The target is an SCP2 domain-containing protein from Eubacteriales: MVSSDFASIYKAVRERVSKASFPNLFMATQITIDEAYPMYVRVEEGEAEVAPYEYNDASFYIDAKAADFCRILNGKKSVYDGIADGSVRINGDAQRAIIFVKAVFG

The starting design is a 94-residue minibinder: SKKEFKKILKEQLSELYEKVSELYEEKEDLEDEEAKEILEDIIDDFLEKMKKKFKDVYDKELKELFAKITIRLKSLQNNPEKVKKFIKDFLKEN

Folding the sequences together gives this model.
């Protein structure tokens, strides 16, 4: 079970990204938890880099509260429901965001 | 059912297309910021209406489809011509 602290969420995201496949994806995203705690994922030539820092000029941005994101990471809520009800907010390049979200959280 | 959901979605997207078109026909002298706010409200109303209609949808593919539409519309909510093009392209392909 992923707890709602940032370190646990970050570790869970890093694990999911490490298991995902990103053929032909070239992007960076910043995921910000509770409007305060950033991490980024950069994907280039099938390789992914995950780090707990801000990213300048990301392709798209994901914003969520820790509790909401934790429910998704624990399989208690679909990421698609989170997007639909506004608990997961995505801004920027829609096409890349859709691919990334499906690969990592879908 | 999936068939019923997709029919409702297409009907509501067609209505959204018309509403965006009518807005800019009637409001030729709108400033960019005012136009953005009105378009955002129109899109938010559409998404809220669709969320209500799909409250009990369990099908993962339908959830994914609606999430994709949400992401796309929110990314375009400052550009009515791109919103109209997205809707037209979606209806043609689906």
């Amino acid at each position: 079970m992923v707890s709602s602290d940032f370190a646990s969420i970050y570790k869970a995201v890093r694990e999911r990204v490490s298991k995902a496949s990103f053929p032909n994806l070239f992007m960076a995203t910043q995921i910000t938890i509770d409007e305060a705690y950033p991490m980024y994922v950069r994907v280039e030539e099938g390789e992914a880099e995950v780090a707990p820092y801000e990213y300048n000029d990301a392709s798209f941005y994901i914003d969520a509260k820790a509790a909401d994101f934790c429910r998704i990471l624990n399989g208690k809520k679909s990421v698609y429901d989170g997007i639909a009800d506004g608990s997961v907010r995505i801004n920027g390049d829609a096409q890349r965001a859709i691919i990334f979200v499906k690969a990592v959280f879908g | 059912s999936k068939k019923e959901f997709k029919k409702i979605l297409k009907e509501q997207l067609s209505e959204l297309y018309e509403k965006v078109s009518e807005l800019y026909e009637e409001k030729e002298d709108l400033e960019d910021e005012e136009a953005k706010e009105i378009l955002e409200d129109i899109i938010d109303d559409f998404l809220e209406k669709m969320k209500k209609k799909f409250k009990d949808v369990y099908d993962k593919e339908l959830k994914e489809l609606f999430a994709k539409i949400t992401i796309r519309l929110k990314s375009l909510q400052n550009n009515p011509e791109k919103v109209k093009k997205f809707i037209k392209d979606f209806l043609k392909e689906n």

The site is mostly helical, with a nonpolar patch (target Tyr80, Ile83, Ala84, Ile90, Ala94 and Ile98) alongside charged target Asp81, Asp85 and Lys102. The binder's third helix lies across it, with some contact from the second.

All structures and effects on binding here are computed, so treat them as plausible guesses rather than measurements. Each round alters the binder's current lead, initially the starting design.

## Round 1

Q: What does K63L+F66Y do?

A: It is expected to make a far weaker binder. Binder Lys63 forms a salt bridge with target Asp81, and binder Phe66 rests on target Ala84. The variant has no reliable placement, so its contacts cannot show which substitution is responsible.

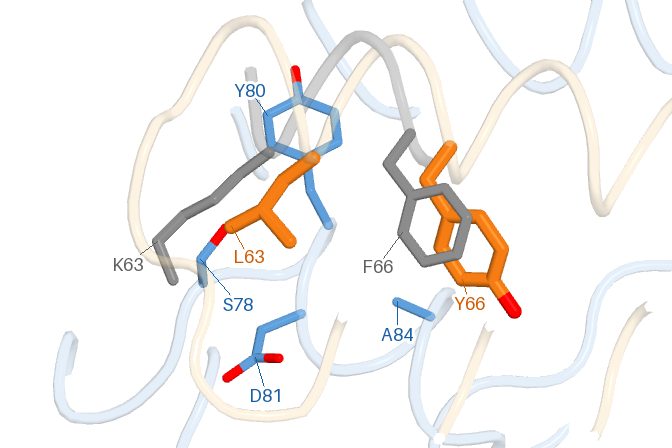
K63L+F66Y near target Tyr80, Asp81 and Ala84, with old side chains gray, new ones orange and target residues blue. Throughout, dashed lines are the polar contacts of just the one model drawn; some don't hold up in repeat predictions, and the text doesn't count them.

## Round 2

Q: How does K63Y+A67L fare?

A: A far weaker binder is expected, with no convincing bound arrangement. Tyrosine cannot keep the salt bridge to target Asp81, and leucine may be too bulky where binder Ala67 fits against target Tyr80 and Ile83.

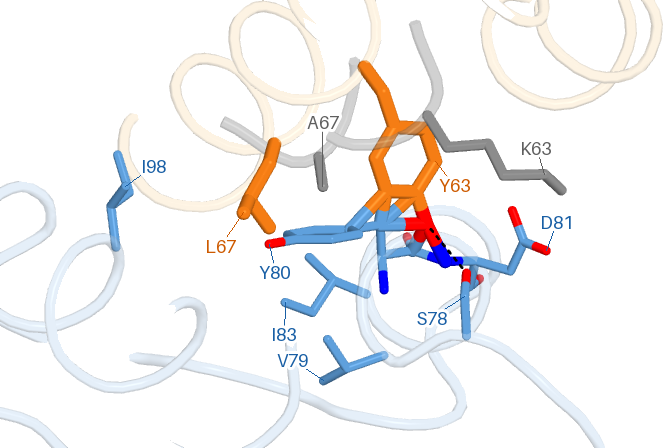
K63Y+A67L near target Tyr80, Asp81 and Ile83.

## Round 3

Q: What about K63L+S75D?

A: This is expected to be a far weaker binder. Binder Leu63 meets target Tyr80, but the salt bridge to target Asp81 is gone. Binder Asp75, like the serine before it, only grazes the region around target Gly92. Every variant so far removes binder Lys63, suggesting that its charge matters.

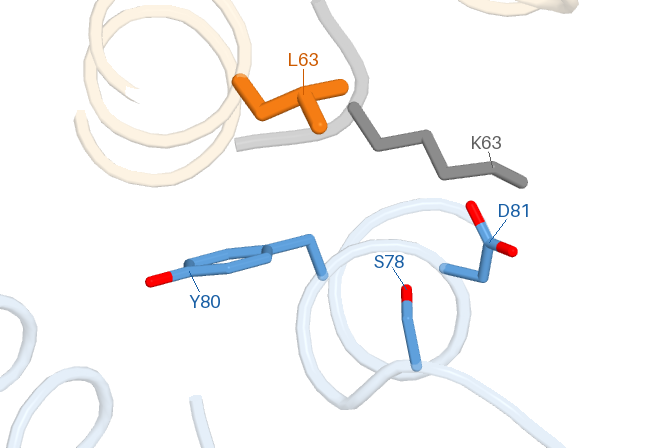
K63L near target Ser78, Tyr80 and Asp81.

## Round 4

Q: What follows from E64D+T70M?

A: The prediction is a far weaker binder that cannot be placed with confidence. Binder Glu64 lies on target Tyr80 and pairs with target Lys102, which the shorter aspartate may struggle to reach. Methionine may also crowd the spot where binder Thr70 meets target Ile83.

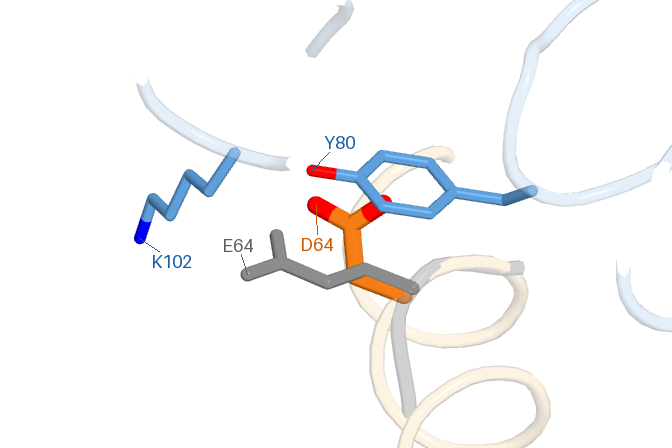
E64D laid onto the earlier design's pose, near target Tyr80 and Lys102.

## Round 5

Q: How does K51I+F66L compare?

A: It is expected to bind about equally well, and is not kept. On the second helix, binder Ile51 retains lysine's contact with target Asp85 and adds target Ala84. Binder Leu66 covers that alanine as phenylalanine does, so a ring seems optional there.

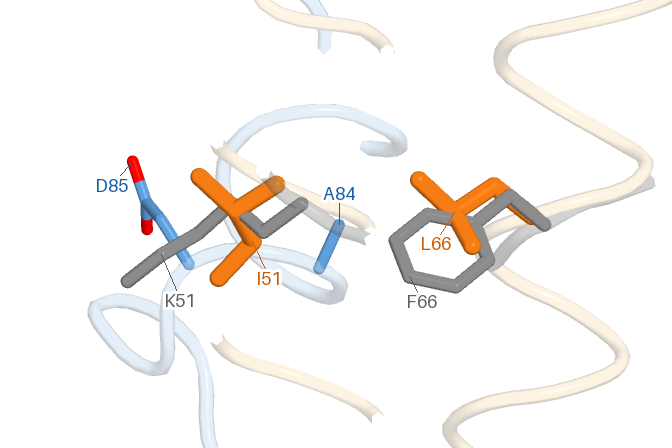
K51I+F66L near target Ala84 and Asp85.

## Round 6

Q: What happens with I71F+R72L?

A: Expect a far weaker binder. Binder Ile71 nestles among target Ile83, Ile90, Ala94 and Ile98, the last of which binder Arg72 also touches. A rigid ring may not fit that cluster, though the variant offers no trustworthy structure to check.

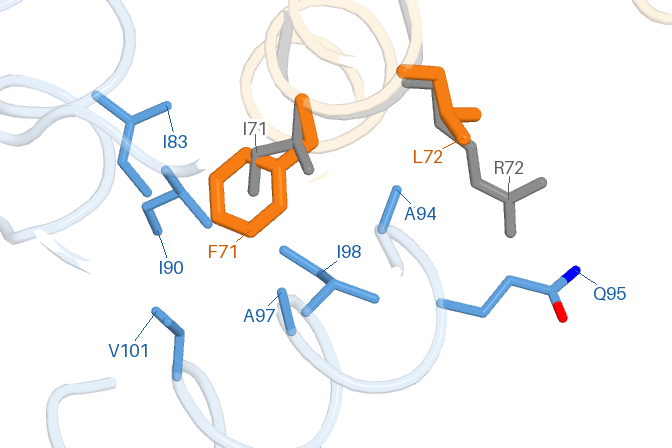
I71F+R72L near target Ile83, Ile90, Ala94 and Ile98.

## Round 7

Q: Where does E64Q+R72Y land?

A: Predicted binding is essentially unchanged, and the current lead stays. Binder Gln64 still touches target Tyr80 but loses the salt bridge to target Lys102. Binder Tyr72 adds target Ala94 to arginine's contact with target Ile98. Either the bridge is dispensable or the new packing offsets its loss.

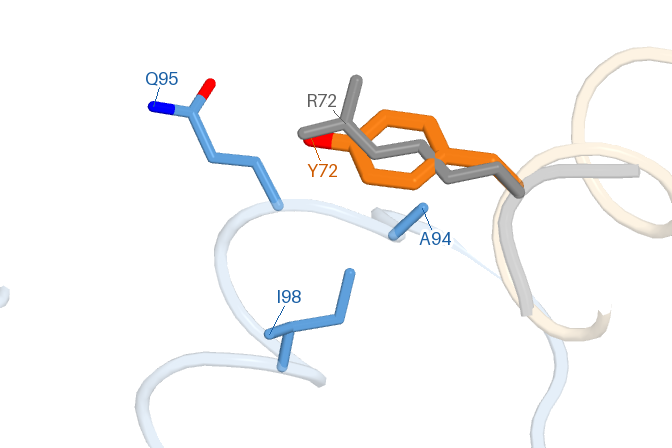
R72Y near target Ala94, Gln95 and Ile98.

## Round 8

Q: What is the effect of K51L+A67N?

A: The variant is expected to be a far weaker binder, and its docking is uncertain. Binder Lys51, beside target Asp85, tolerates a similar replacement in round 5. Suspicion therefore falls on binder Asn67, which puts a larger, polar group where alanine meets target Tyr80 and Ile83.

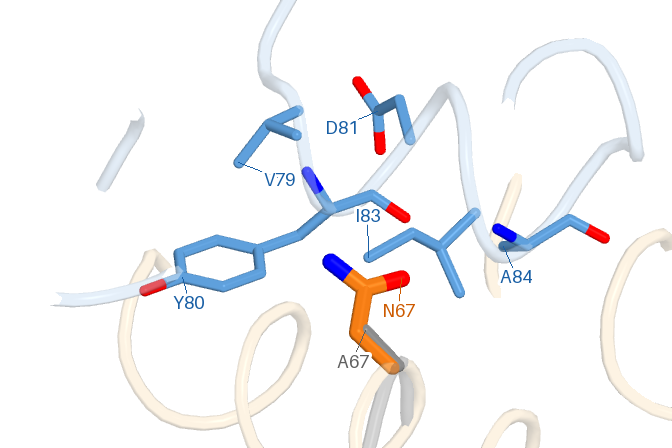
A67N laid onto the earlier design's pose, near target Tyr80, Ile83 and Ala84.

## Round 9

Q: How does K68Y+T70V turn out?

A: It is expected to be a stronger binder and becomes the current lead. Binder Lys68 touches target Ile98 but sits near the like charge of target Lys102. Tyrosine removes that charge and spreads over target Ala94, Gln95 and Ile98.

Binder Val70 swaps threonine's hydroxyl for a methyl, plausibly a better match for its nonpolar partner, target Ile83. Either substitution could explain the gain. Elsewhere, binder Phe54 now reaches target Asp81 and Ala84, and binder Lys60 reaches target Tyr80.

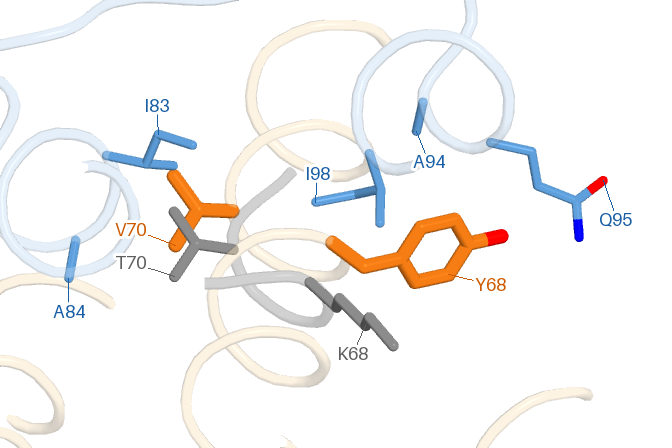
K68Y+T70V near target Ile83, Ala94, Gln95 and Ile98.

## Round 10

Q: What comes of F54L+K60R?

A: A comparable binder is expected, so neither substitution is adopted. Binder Leu54 gives up packing on target Asp81 and merely brushes target Ala84, while binder Arg60 loosens the contact with target Tyr80. These recently gained contacts appear to contribute little.

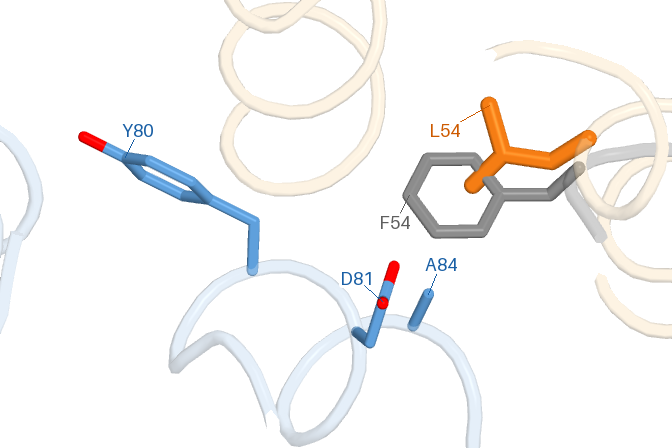
F54L near target Tyr80, Asp81 and Ala84.

## Round 11

Q: And I71G+S75Q?

A: This pair is expected to give a far weaker binder, with no dependable pose. Glycine removes the side chain that fills the target's nonpolar cluster, and it can destabilize helices. Glutamine may also disrupt the current lead's hydrogen bond from binder Ser75 to the backbone of target Gly92.

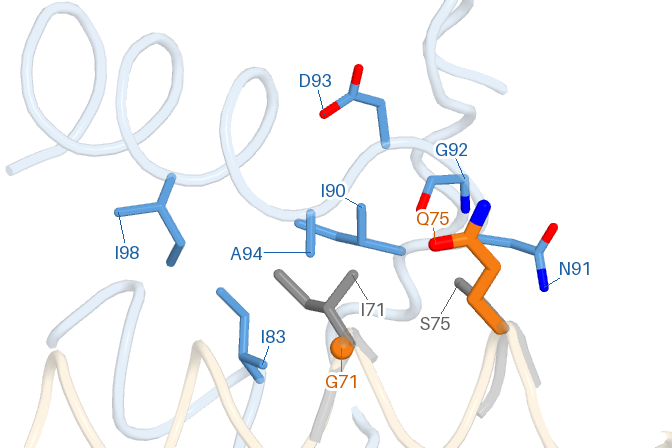
I71G+S75Q laid onto the earlier design's pose, near target Ile83, Ile90, Gly92 and Ile98.

## Round 12

Q: What does F66W+I71V bring?

A: A weaker binder is expected. Binder Val71 keeps target Ile90 and Ala94 but falls short of target Ile83 and Ile98. Despite its size, binder Trp66 makes less contact with target Ala84 than phenylalanine does. The packing of binder Phe54 and the hydrogen bond from binder Ser75 also disappear.

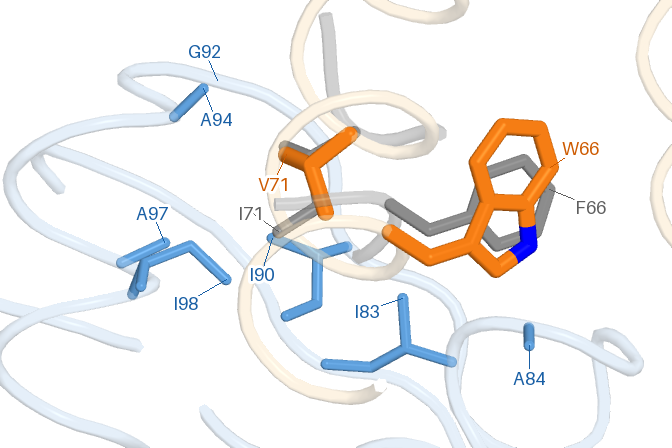
F66W+I71V near target Ile83, Ala84, Ile90 and Ile98.

## Round 13

Q: How does F54I+V70E perform?

A: It is expected to be a weaker binder. Binder Glu70 only skims target Ile83, where valine packs, probably because a carboxylate suits that nonpolar surface poorly. Binder Ile54 retains just a slight touch on target Ala84, and binder Ile71 loses target Ile83.

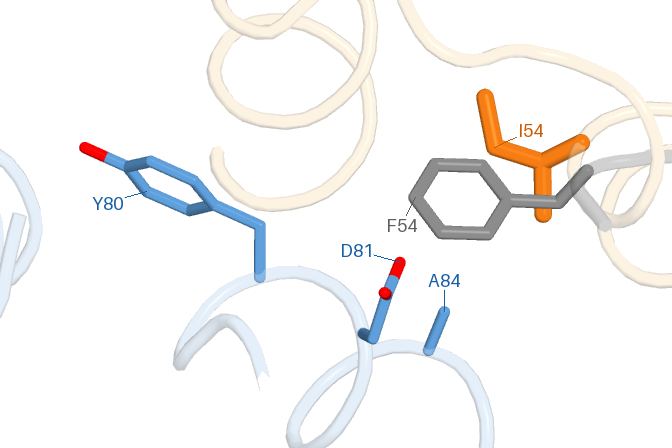
F54I near target Tyr80, Asp81 and Ala84.

## Round 14

Q: What results from F54V+F66R?

A: The expectation is a far weaker binder. Binder Val54 loses steady contact with the target, while binder Arg66 still meets target Ala84 but brings charge to a nonpolar spot. Binder Ile71 loses target Ile98, and a new hydrogen bond from binder Lys74 to target Asn91 apparently cannot compensate.

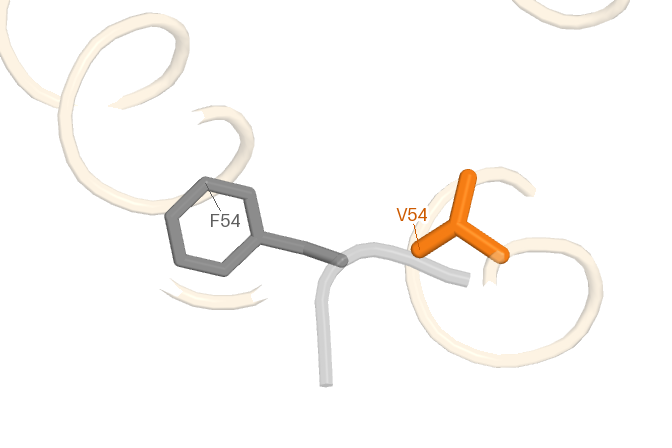
F54V with the old binder laid onto the new pose and no target residue close enough to draw.

## Round 15

Q: How about K60E+F66Y?

A: This is expected to be a stronger binder, and it takes over as the current lead. Binder Glu60 has only a glancing contact with target Tyr80, where lysine packs, and binder Tyr66 sits on target Ala84 as phenylalanine does. These contacts do not explain the gain. F66Y also appears in round 1, making K63L the likelier cause of that loss.

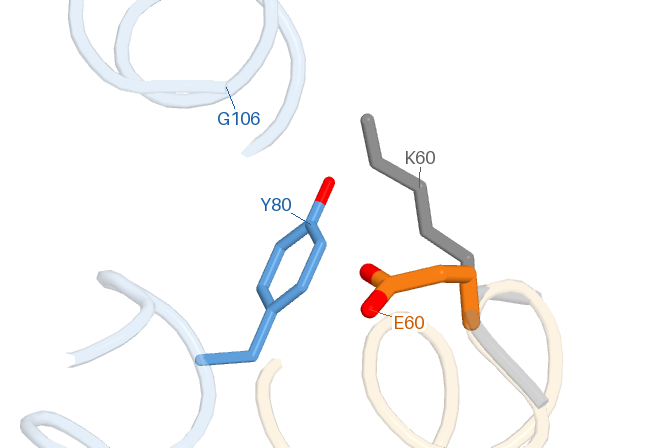
K60E near target Tyr80 and Gly106.

## Round 16

Q: What does K63E+A67P change?

A: It is expected to yield a far weaker binder. Binder Glu63 still touches target Tyr80 but replaces the salt-bridge partner of target Asp81 with a like charge. Binder Pro67 keeps alanine's contacts with target Tyr80 and Ile83, yet lacks a backbone NH and may strain the helix.

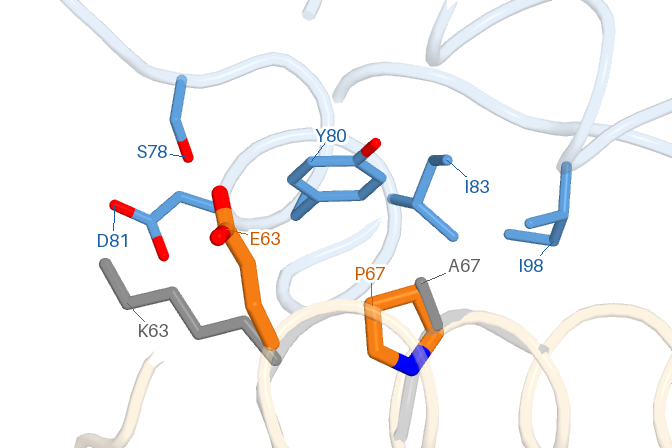
K63E+A67P near target Tyr80, Asp81 and Ile83.

## Round 17

Q: How does Y68W+I71V do?

A: A weaker binder is predicted. Binder Trp68 keeps target Ile98 but trades target Ala94 for target Tyr80 and Val101, and binder Glu64 loses a hydrogen bond to target Tyr80. Binder Val71 again misses target Ile98, hinting that isoleucine's extra carbon matters.

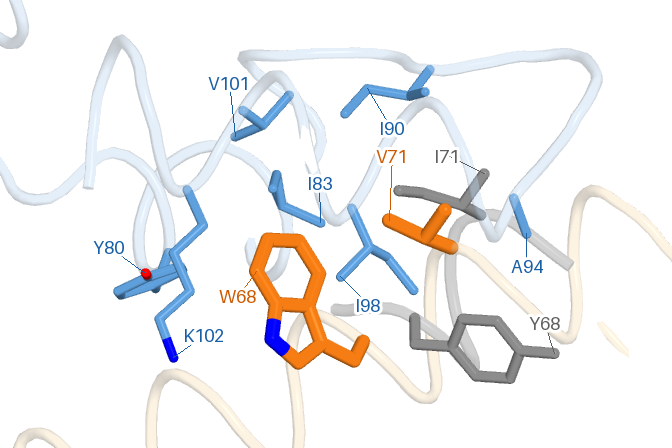
Y68W+I71V near target Tyr80, Ala94, Ile98 and Val101.

## What the target wants

The best design comes from round 15, carries K60E+F66Y+K68Y+T70V, and is expected to be a far stronger binder than the start, with a confidently modelled interface.

Its sequence is: SKKEFKKILKEQLSELYEKVSELYEEKEDLEDEEAKEILEDIIDDFLEKMKKKFKDVYDEELKELYAYIVIRLKSLQNNPEKVKKFIKDFLKEN

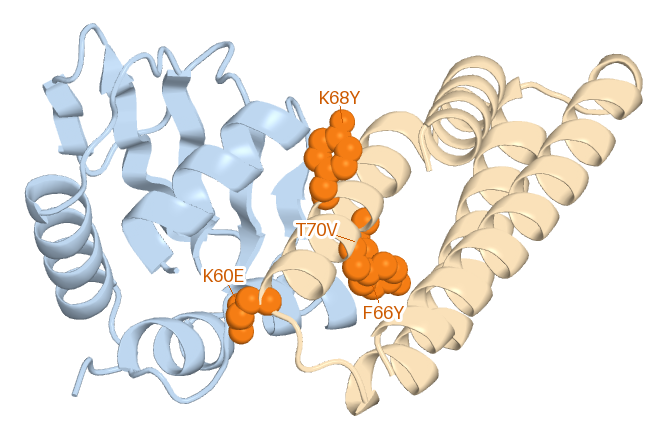
The final complex, with the target pale blue, the binder pale orange and the K60E+F66Y+K68Y+T70V side chains as orange spheres.

Because substitutions come in pairs, single-position preferences are inferences. The predictions favor a nonpolar core on the binder's third helix: small Ala67 against target Tyr80 and Ile83, compact binder Val70 beside it, and binder Ile71 spanning target Ile83, Ile90, Ala94 and Ile98.

Around that core, they favor binder Lys63 paired with target Asp81, binder Tyr68 over target Ala94 and Ile98, and tyrosine, phenylalanine or leucine at binder position 66 on target Ala84. The best design also keeps binder Glu64 by target Tyr80 and Lys102, and binder Ser75 by target Gly92.

On the binder, the predictions argue against losing the positive charge at 63, placing larger residues or proline at 67, adding charge at 66 or 70, using tryptophan at 66 or 68, and making Ile71 either larger or smaller.